The target is dihydroneopterin aldolase from Rhodocyclales, with the sequence: MNQIFIENIRAQAQVGIYPEELTVSQPVVLSLWLGIHGRAARSDRIEDTIDYAVLVARVRSALSKRRFGLLEHLAEHLTGLIFDEFRPLSVELSVHKPDVLPEVGRVGVMIARELEQHISTARAPRYETA

The starting design is a 66-residue minibinder: SNMTEEDKKKLKEFEKKVEELKKKNPDAAEEAKDFFETFLKNGESIATVLYLAINMAAIILRALAQ

Predicted complex (target, then binder):
Amino acid sequence: MNQIFIENIRAQAQVGIYPEELTVSQPVVLSLWLGIHGRAARSDRIEDTIDYAVLVARVRSALSKRRFGLLEHLAEHLTGLIFDEFRPLSVELSVHKPDVLPEVGRVGVMIARELEQHISTARAPRYETA
Amino acid sequence: SNMTEEDKKKLKEFEKKVEELKKKNPDAAEEAKDFFETFLKNGESIATVLYLAINMAAIILRALAQ
Repeated sequence: MNQIFIENIRAQAQVGIYPEELTVSQPVVLSLWLGIHGRAARSDRIEDTIDYAVLVARVRSALSKRRFGLLEHLAEHLTGLIFDEFRPLSVELSVHKPDVLPEVGRVGVMIARELEQHISTARAPRYETA
Repeated sequence: SNMTEEDKKKLKEFEKKVEELKKKNPDAAEEAKDFFETFLKNGESIATVLYLAINMAAIILRALAQ
């Protein structure tokens, strides 16, 4: 299994539970490592891999569409979206808020999940909720 | 004046994919339209936004077909 990686995706997200956070967007930084079949390395075809330009744009779009309370929930939401839409074999995702606390460099969440784990937790399609 | 003939063809392609999305899931269709509008407002080139929007709509359509 090969991995595509995209590090330090800068995006704006509405995330946080404190009153001063409820109506503002703030910067978050995301990194992704996506497991893929080795087939693209042999075939040289885009359909055998993940188009990272589309992925980055989709991630930014998804973050702009709604508000999250917990960074953990934001991370879980993106992980599910990536599995459902891009179908990688595995997702490793980190997301952090830069400079969120005095004398603290960053605060973040990391997820590591295999496709089999994602499928075994069967869920409704992302677009069925009002 | 900002759109070439190729850009106009791509816009029609995107609009067709949005109509396909609307038939399967109206919320997904609205999300695709919001994506297109948001990236245009951010100052991305029309050609770039159309490429991303068409491909995003396509991956969403594929996900909905499962």

The site on the target is mostly helical. It combines the nonpolar side chains of A53, V54, A57 and F86 with the small polar S61 and S64, the basic R58 and K65, and the acidic E47, D84 and E85, while loops contribute D51 and R87. All structures here are computer models, and every effect on binding is predicted from them rather than measured. The starting design has no reliable placement on the target, so its contacts cannot be assigned. Each mutant is made from the best design so far and compared with it.

The first mutant, N42M, exchanges a polar amide in the binder's second helix for a flexible, nonpolar side chain. The prediction is essentially no change from the starting design. M42 makes no lasting contact with the target, which may be why its chemistry matters little. The replacement is not kept.

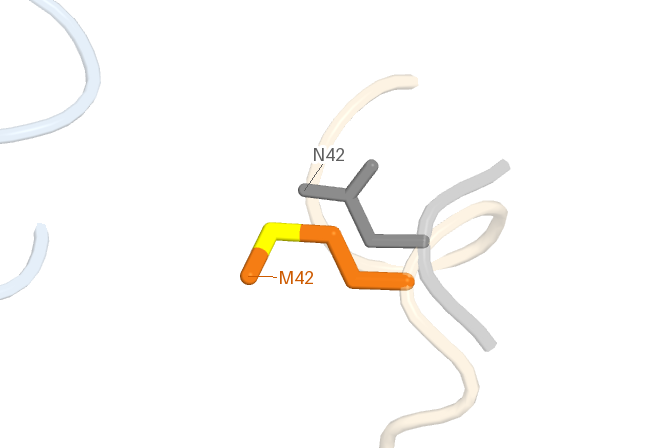
N42M, with the old side chain in gray and the new in orange; target residues, blue in the close-ups, are too distant to be drawn here. The close-ups each come from a single predicted structure, whose polar contacts are dashed; the description keeps to bonds found in a majority of the models.

L52G removes a leucine side chain from the binder's third helix. Predicted binding deteriorates, and the mutant has no dependable placement either. Glycine offers almost no nonpolar surface and tends to loosen a helix, and either effect could account for the decline.

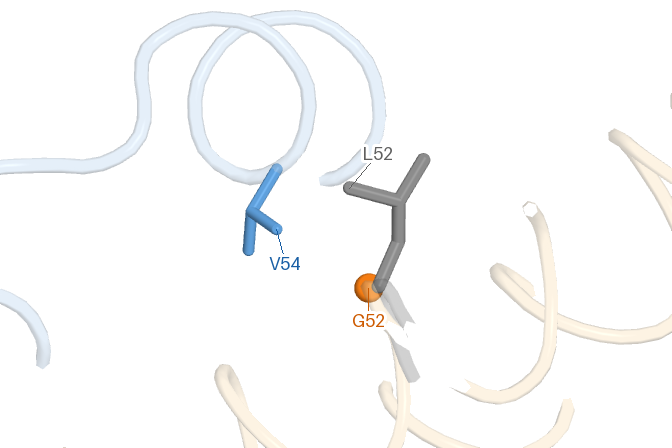
L52G beside target V54, with the old binder superimposed on the new pose.

N25H puts an imidazole ring in place of an amide in a binder loop. In the model, it appears detrimental to binding. The binder's position stays uncertain, so there are no contacts to explain the result, and N25 is retained.

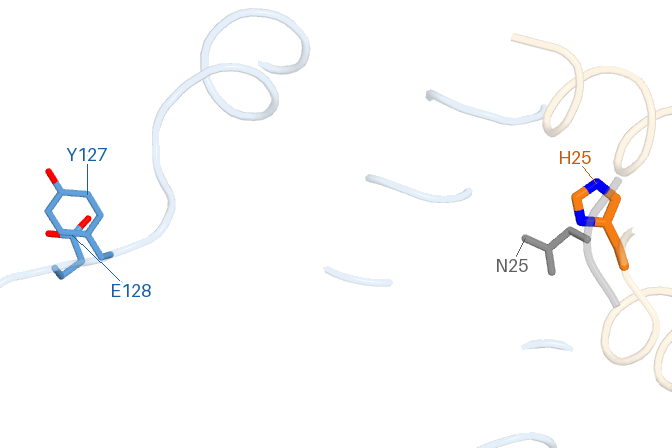
N25H, shown with target Y127 and E128.

E31Q, in the binder's second helix, preserves the size of the side chain while removing its negative charge. The computed result is a regression from the starting design. Again no binding geometry can be trusted, but the similar shapes of glutamate and glutamine suggest that the charge is useful.

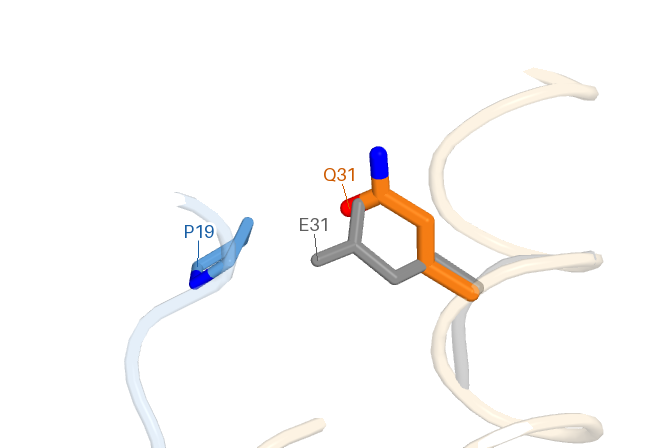
E31Q and target P19, with the old binder superimposed on the new pose.

Q66R places a positively charged side chain at the binder's C-terminus. Predicted binding remains comparable, and Q66 stays. The new arginine lies near target R87, where repulsion between like charges may cancel anything gained from its longer reach.

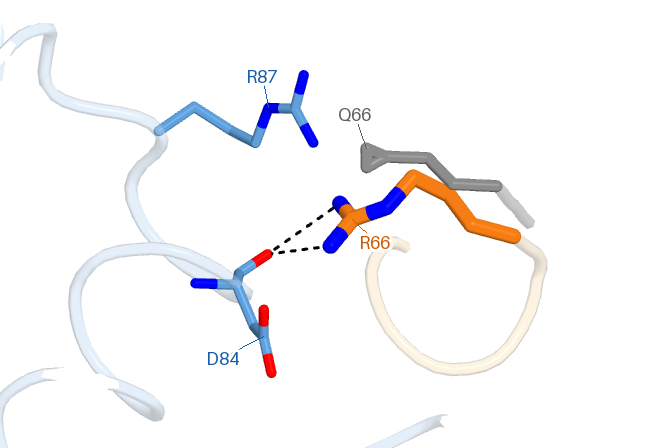
Q66R, shown with target D84 and R87.

I59S trades a branched hydrocarbon in the binder's third helix for a small side chain bearing a hydroxyl. The replacement appears beneficial to binding in the model. S59 forms a hydrogen bond to the backbone of target E85 and rests against target F86. Isoleucine's side chain cannot make such a bond, and its bulk may also hinder the helix's approach. I59S is carried forward, giving a design whose contacts can be described.

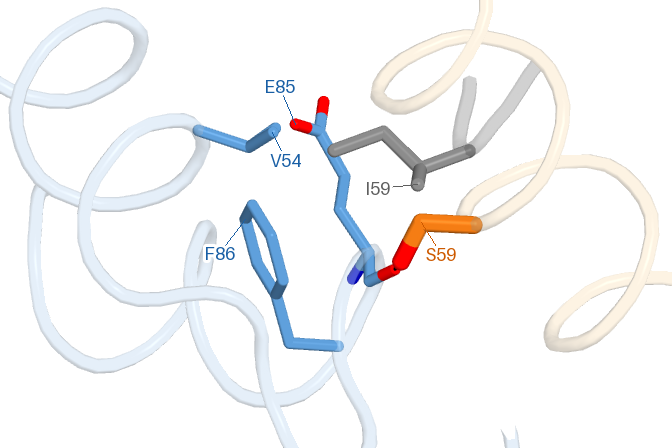
I59S, shown with target V54, E85 and F86.

M56L lies one turn earlier on the same binder helix, where methionine leans on target R58. The prediction is an improvement on the best design so far. L56 keeps the contact with R58 and also reaches target V54 and F86. A branched, less flexible side chain probably fits better between these two nonpolar residues and the hydrocarbon stem of the arginine. M56L is kept alongside I59S.

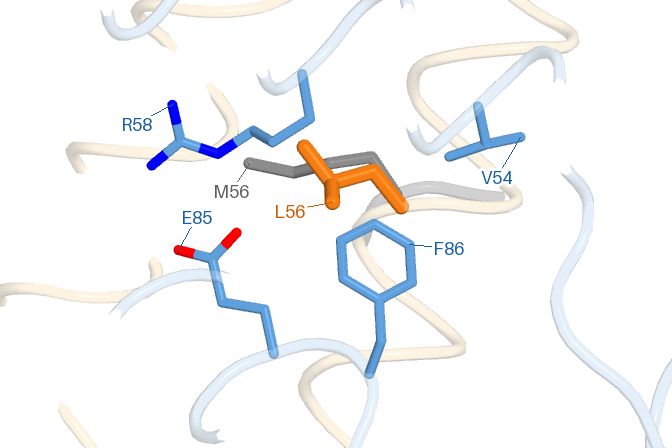
M56L among target V54, R58, E85 and F86.

T38D introduces a negative charge into the binder's second helix, at a threonine that both lies against target K65 and hydrogen-bonds to it. Modelled binding deteriorates. D38 does form a salt bridge with K65, but binder F39 loses its contact with target S61, and binder Q66 its contact with target R87. The new ion pair apparently fails to repay the packing lost elsewhere, and aspartate's low preference for helices may add to the cost.

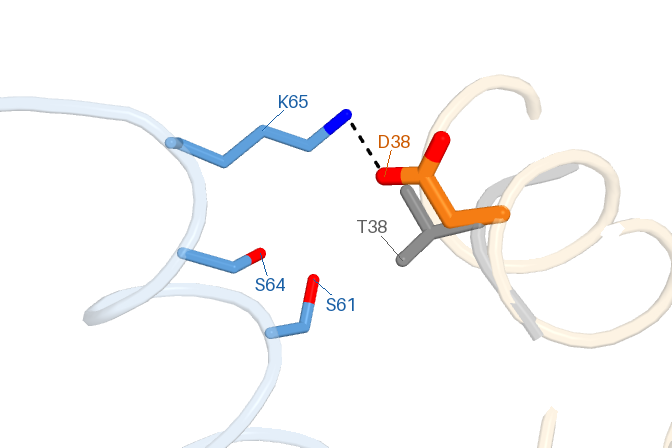
T38D, shown with target S61, S64 and K65.

A63G deletes a methyl group in the binder's third helix that sits against target E85 and R87. It is predicted to be detrimental to binding. G63 only grazes R87, and two other contacts disappear: binder S59 with target F86, and binder Q66 with target R87. Small as it is, the alanine seems to seat this end of the helix, through direct packing, helical stability or both.

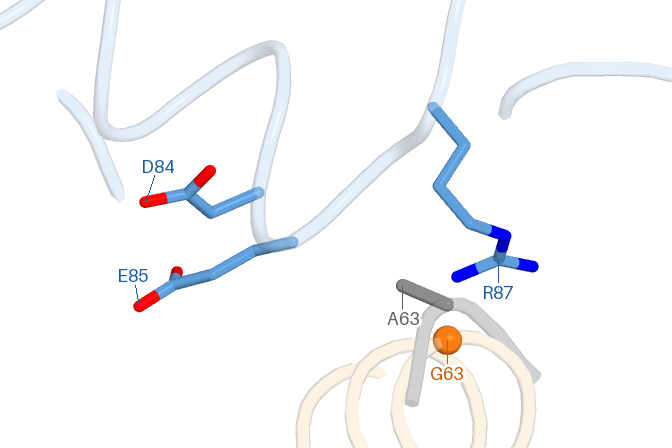
A63G, shown with target D84, E85 and R87.

Q66A shortens the binder's terminal residue, which lies against target R87. The computed outcome is no real change from the best design so far. A66 still touches R87, suggesting that this contact does not need the full glutamine side chain. The replacement is not adopted.

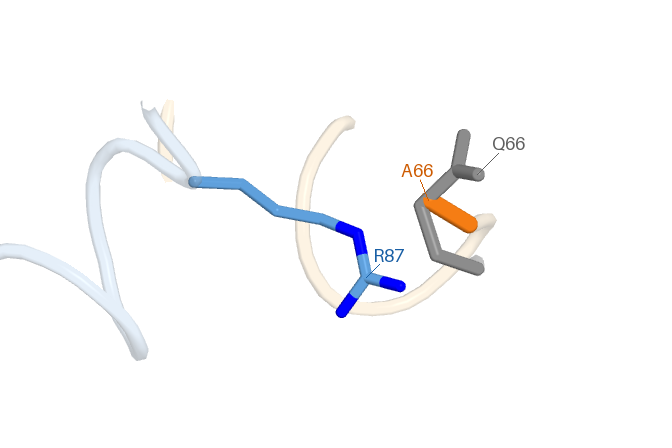
Q66A beside target R87.

Y51H alters a tyrosine in the binder's third helix that touches target D51 and forms a hydrogen bond with it. Predicted binding of the target weakens. The histidine finds no stable partner on the target. Although it can donate a hydrogen bond, it is shorter than tyrosine and probably cannot span the distance to the aspartate.

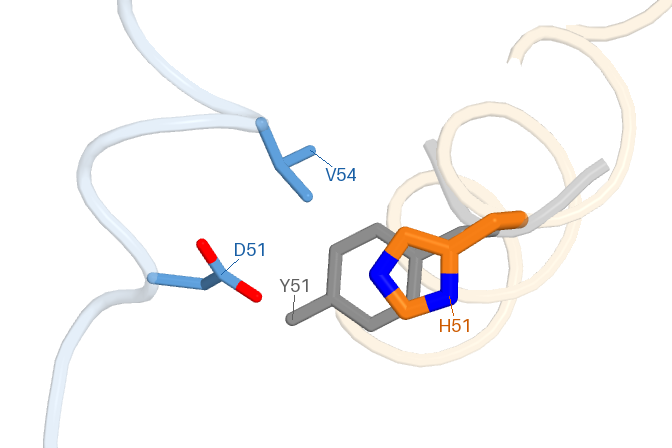
Binder replacement Y51H, shown with target D51 and V54.

F39L replaces an aromatic ring in the binder's second helix that rests on target A57 and S61. It appears beneficial to modelled binding. L39 has no persistent contact with the target, so its own contacts do not explain the gain. Elsewhere, binder T38 no longer holds target K65 steadily, and binder Q66 adds a hydrogen bond to target R87, so the smaller side chain may let the helices settle differently. F39L joins I59S and M56L in the best design so far.

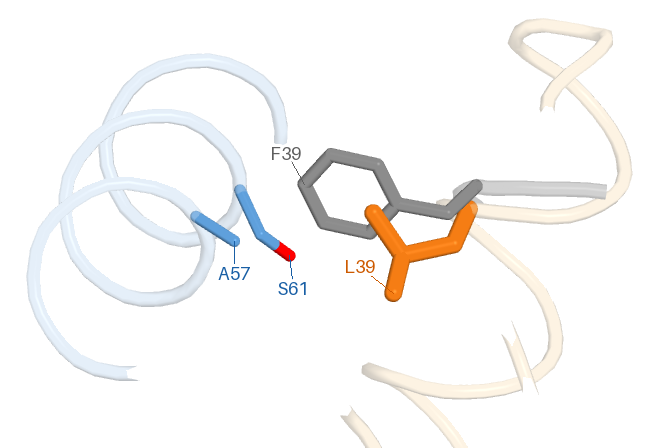
F39L, shown with target A57 and S61.

F35W enlarges a ring in the binder's second helix that lies across target A57, R58 and S61. The prediction is a large regression from the best design so far. The binder shifts on the target, and W35 retains only the contact with A57. The likely reason is that the space suits a phenyl ring, and the larger indole cannot be accommodated without displacing the binder.

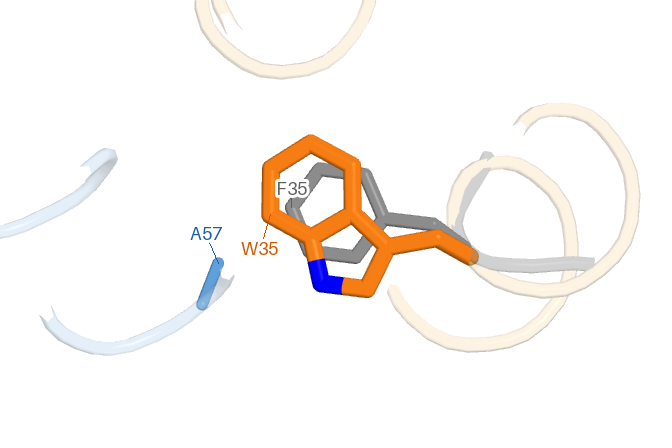
F35W and target A57, with the old binder superimposed on the new pose.

A57F adds a bulky ring at the binder's own A57, a third-helix residue with no regular contact with the target. Computed binding deteriorates sharply. F57 makes no regular contact either, leaving the loss unexplained at the interface. One possibility is that the ring crowds the binder's own helices and distorts the face they present.

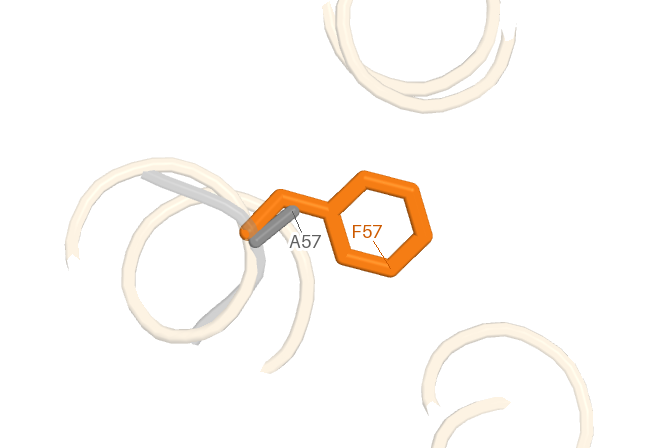
Binder replacement A57F, with no target residue near enough to be drawn.

D34G removes a carboxylate in the binder's second helix that forms a salt bridge with target K65. In the model it appears highly detrimental to binding, and the binder can no longer be placed with confidence. Loss of the ion pair is a plausible cause, although glycine may also weaken the helix.

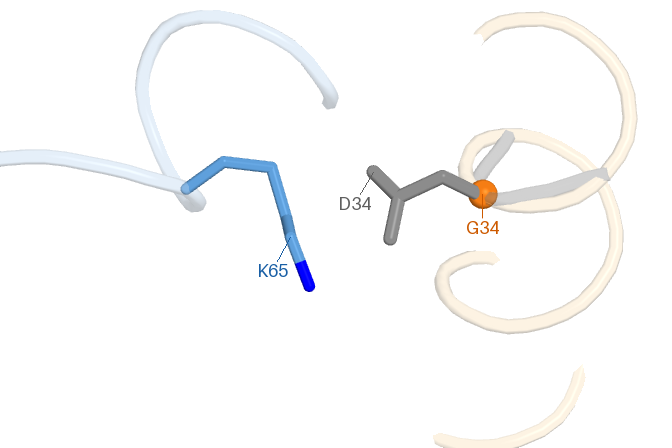
D34G and target K65, with the mutant superimposed on the earlier design's pose.

D34Y exchanges the same partner of target K65 for a large, neutral aromatic residue. The predicted result is a steep regression, again without a reliable placement. Since both glycine and tyrosine fare so poorly, the simplest inference is that the position needs the negative charge that both lack.

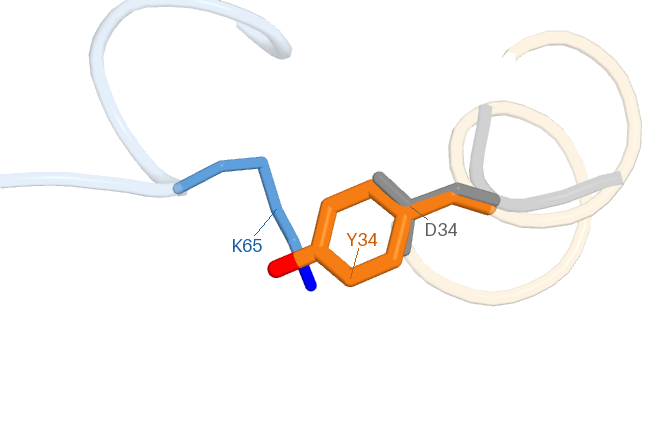
D34Y and target K65, with the mutant superimposed on the earlier design's pose.

Y51F keeps the ring of binder Y51, the hydrogen-bond partner of target D51, and removes only its hydroxyl. Modelled binding deteriorates. The phenylalanine maintains no contact with the target. Taken with the histidine mutant, this suggests that the position needs both a hydrogen-bond donor and enough length to deliver it, a combination tyrosine provides.

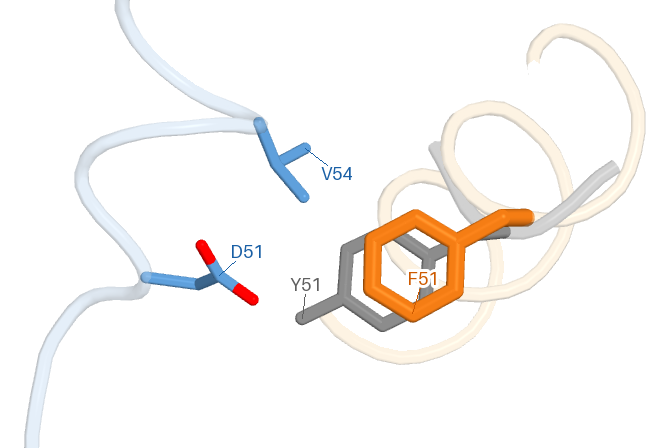
Binder replacement Y51F, shown with target D51 and V54.

E31H changes a binder glutamate that, in the best design so far, forms a salt bridge with target R58 while lying near the like charge of target E85. The replacement is predicted to be severely detrimental to binding, and the mutant has no well-defined position on the target. Attraction to R58 seems to outweigh any repulsion from E85. This reading agrees with the earlier decline for E31Q, which also removes the charge.

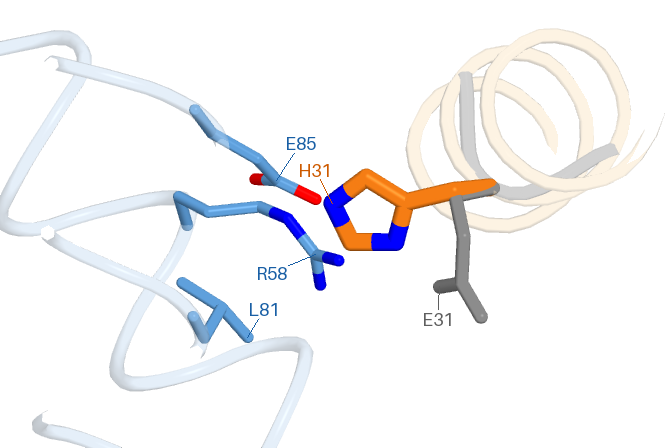
E31H with target R58, L81 and E85, the mutant superimposed on the earlier design's pose.

L52N substitutes a polar side chain of similar shape for the binder leucine that covers target A53, V54 and A57. The computed outcome is a regression from the best design so far. N52 only brushes those residues, and binder L56 loses its contact with target V54. Binder N25 gains a contact with target Y127 and a hydrogen bond to the backbone of target E128, but these do not make up the difference. As with glycine at this position, the probable cost is the loss of hydrocarbon surface to lay against a nonpolar patch.

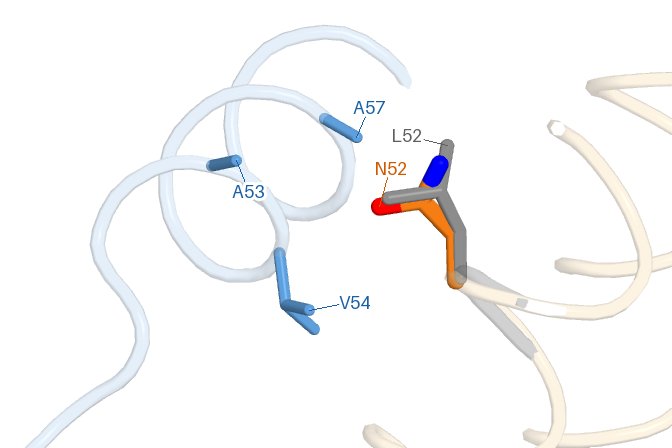
L52N, shown with target A53, V54 and A57.

The best design overall carries F39L, M56L and I59S. It is predicted to bind far better than the starting design, and its interface is modelled with confidence. Its sequence is: SNMTEEDKKKLKEFEKKVEELKKKNPDAAEEAKDFFETLLKNGESIATVLYLAINLAASILRALAQ

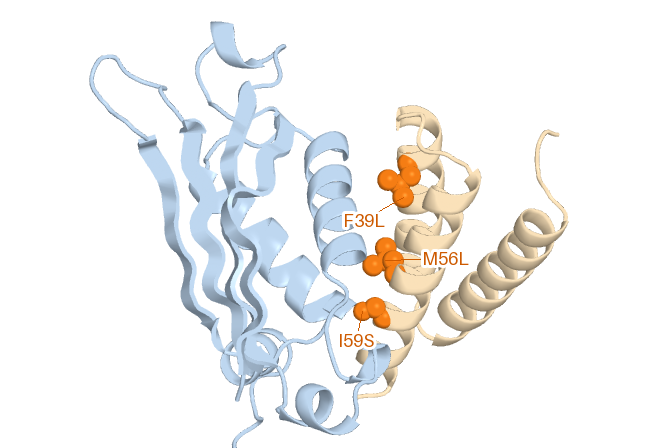
The whole final complex, with the target in pale blue, the binder in pale orange and the side chains that differ from the start as orange spheres.

The predictions favor a binder whose second and third helices combine closely fitted nonpolar side chains with specific polar partners. On the second helix, they favor acidic residues at 31 and 34, paired with target R58 and K65 respectively, and phenylalanine at 35 across target A57, R58 and S61. Leucine is preferred to phenylalanine at binder position 39, although it makes no steady contact.

On the third helix, the models favor tyrosine at 51 to reach target D51, leucine at 52 over target A53, V54 and A57, and leucine at 56 against target V54, R58 and F86. A small hydrogen-bonding residue, serine, suits binder position 59 beside the backbone of target E85. Binder I60, which no mutant tests, rests on that same glutamate, and binder A63 fits against target E85 and R87. Binder position 66 also touches target R87 but, like position 42, tolerates the replacements tried.

The changes to avoid, according to the predictions, are above all the loss of the negative charge at binder position 31 or 34 and added bulk at 35 or 57. They also disfavor glycine at 52 or 63, a polar amide at 52, a shorter or hydroxyl-free ring at 51, histidine at 25, and aspartate at 38, where a new salt bridge comes with a loss of packing elsewhere.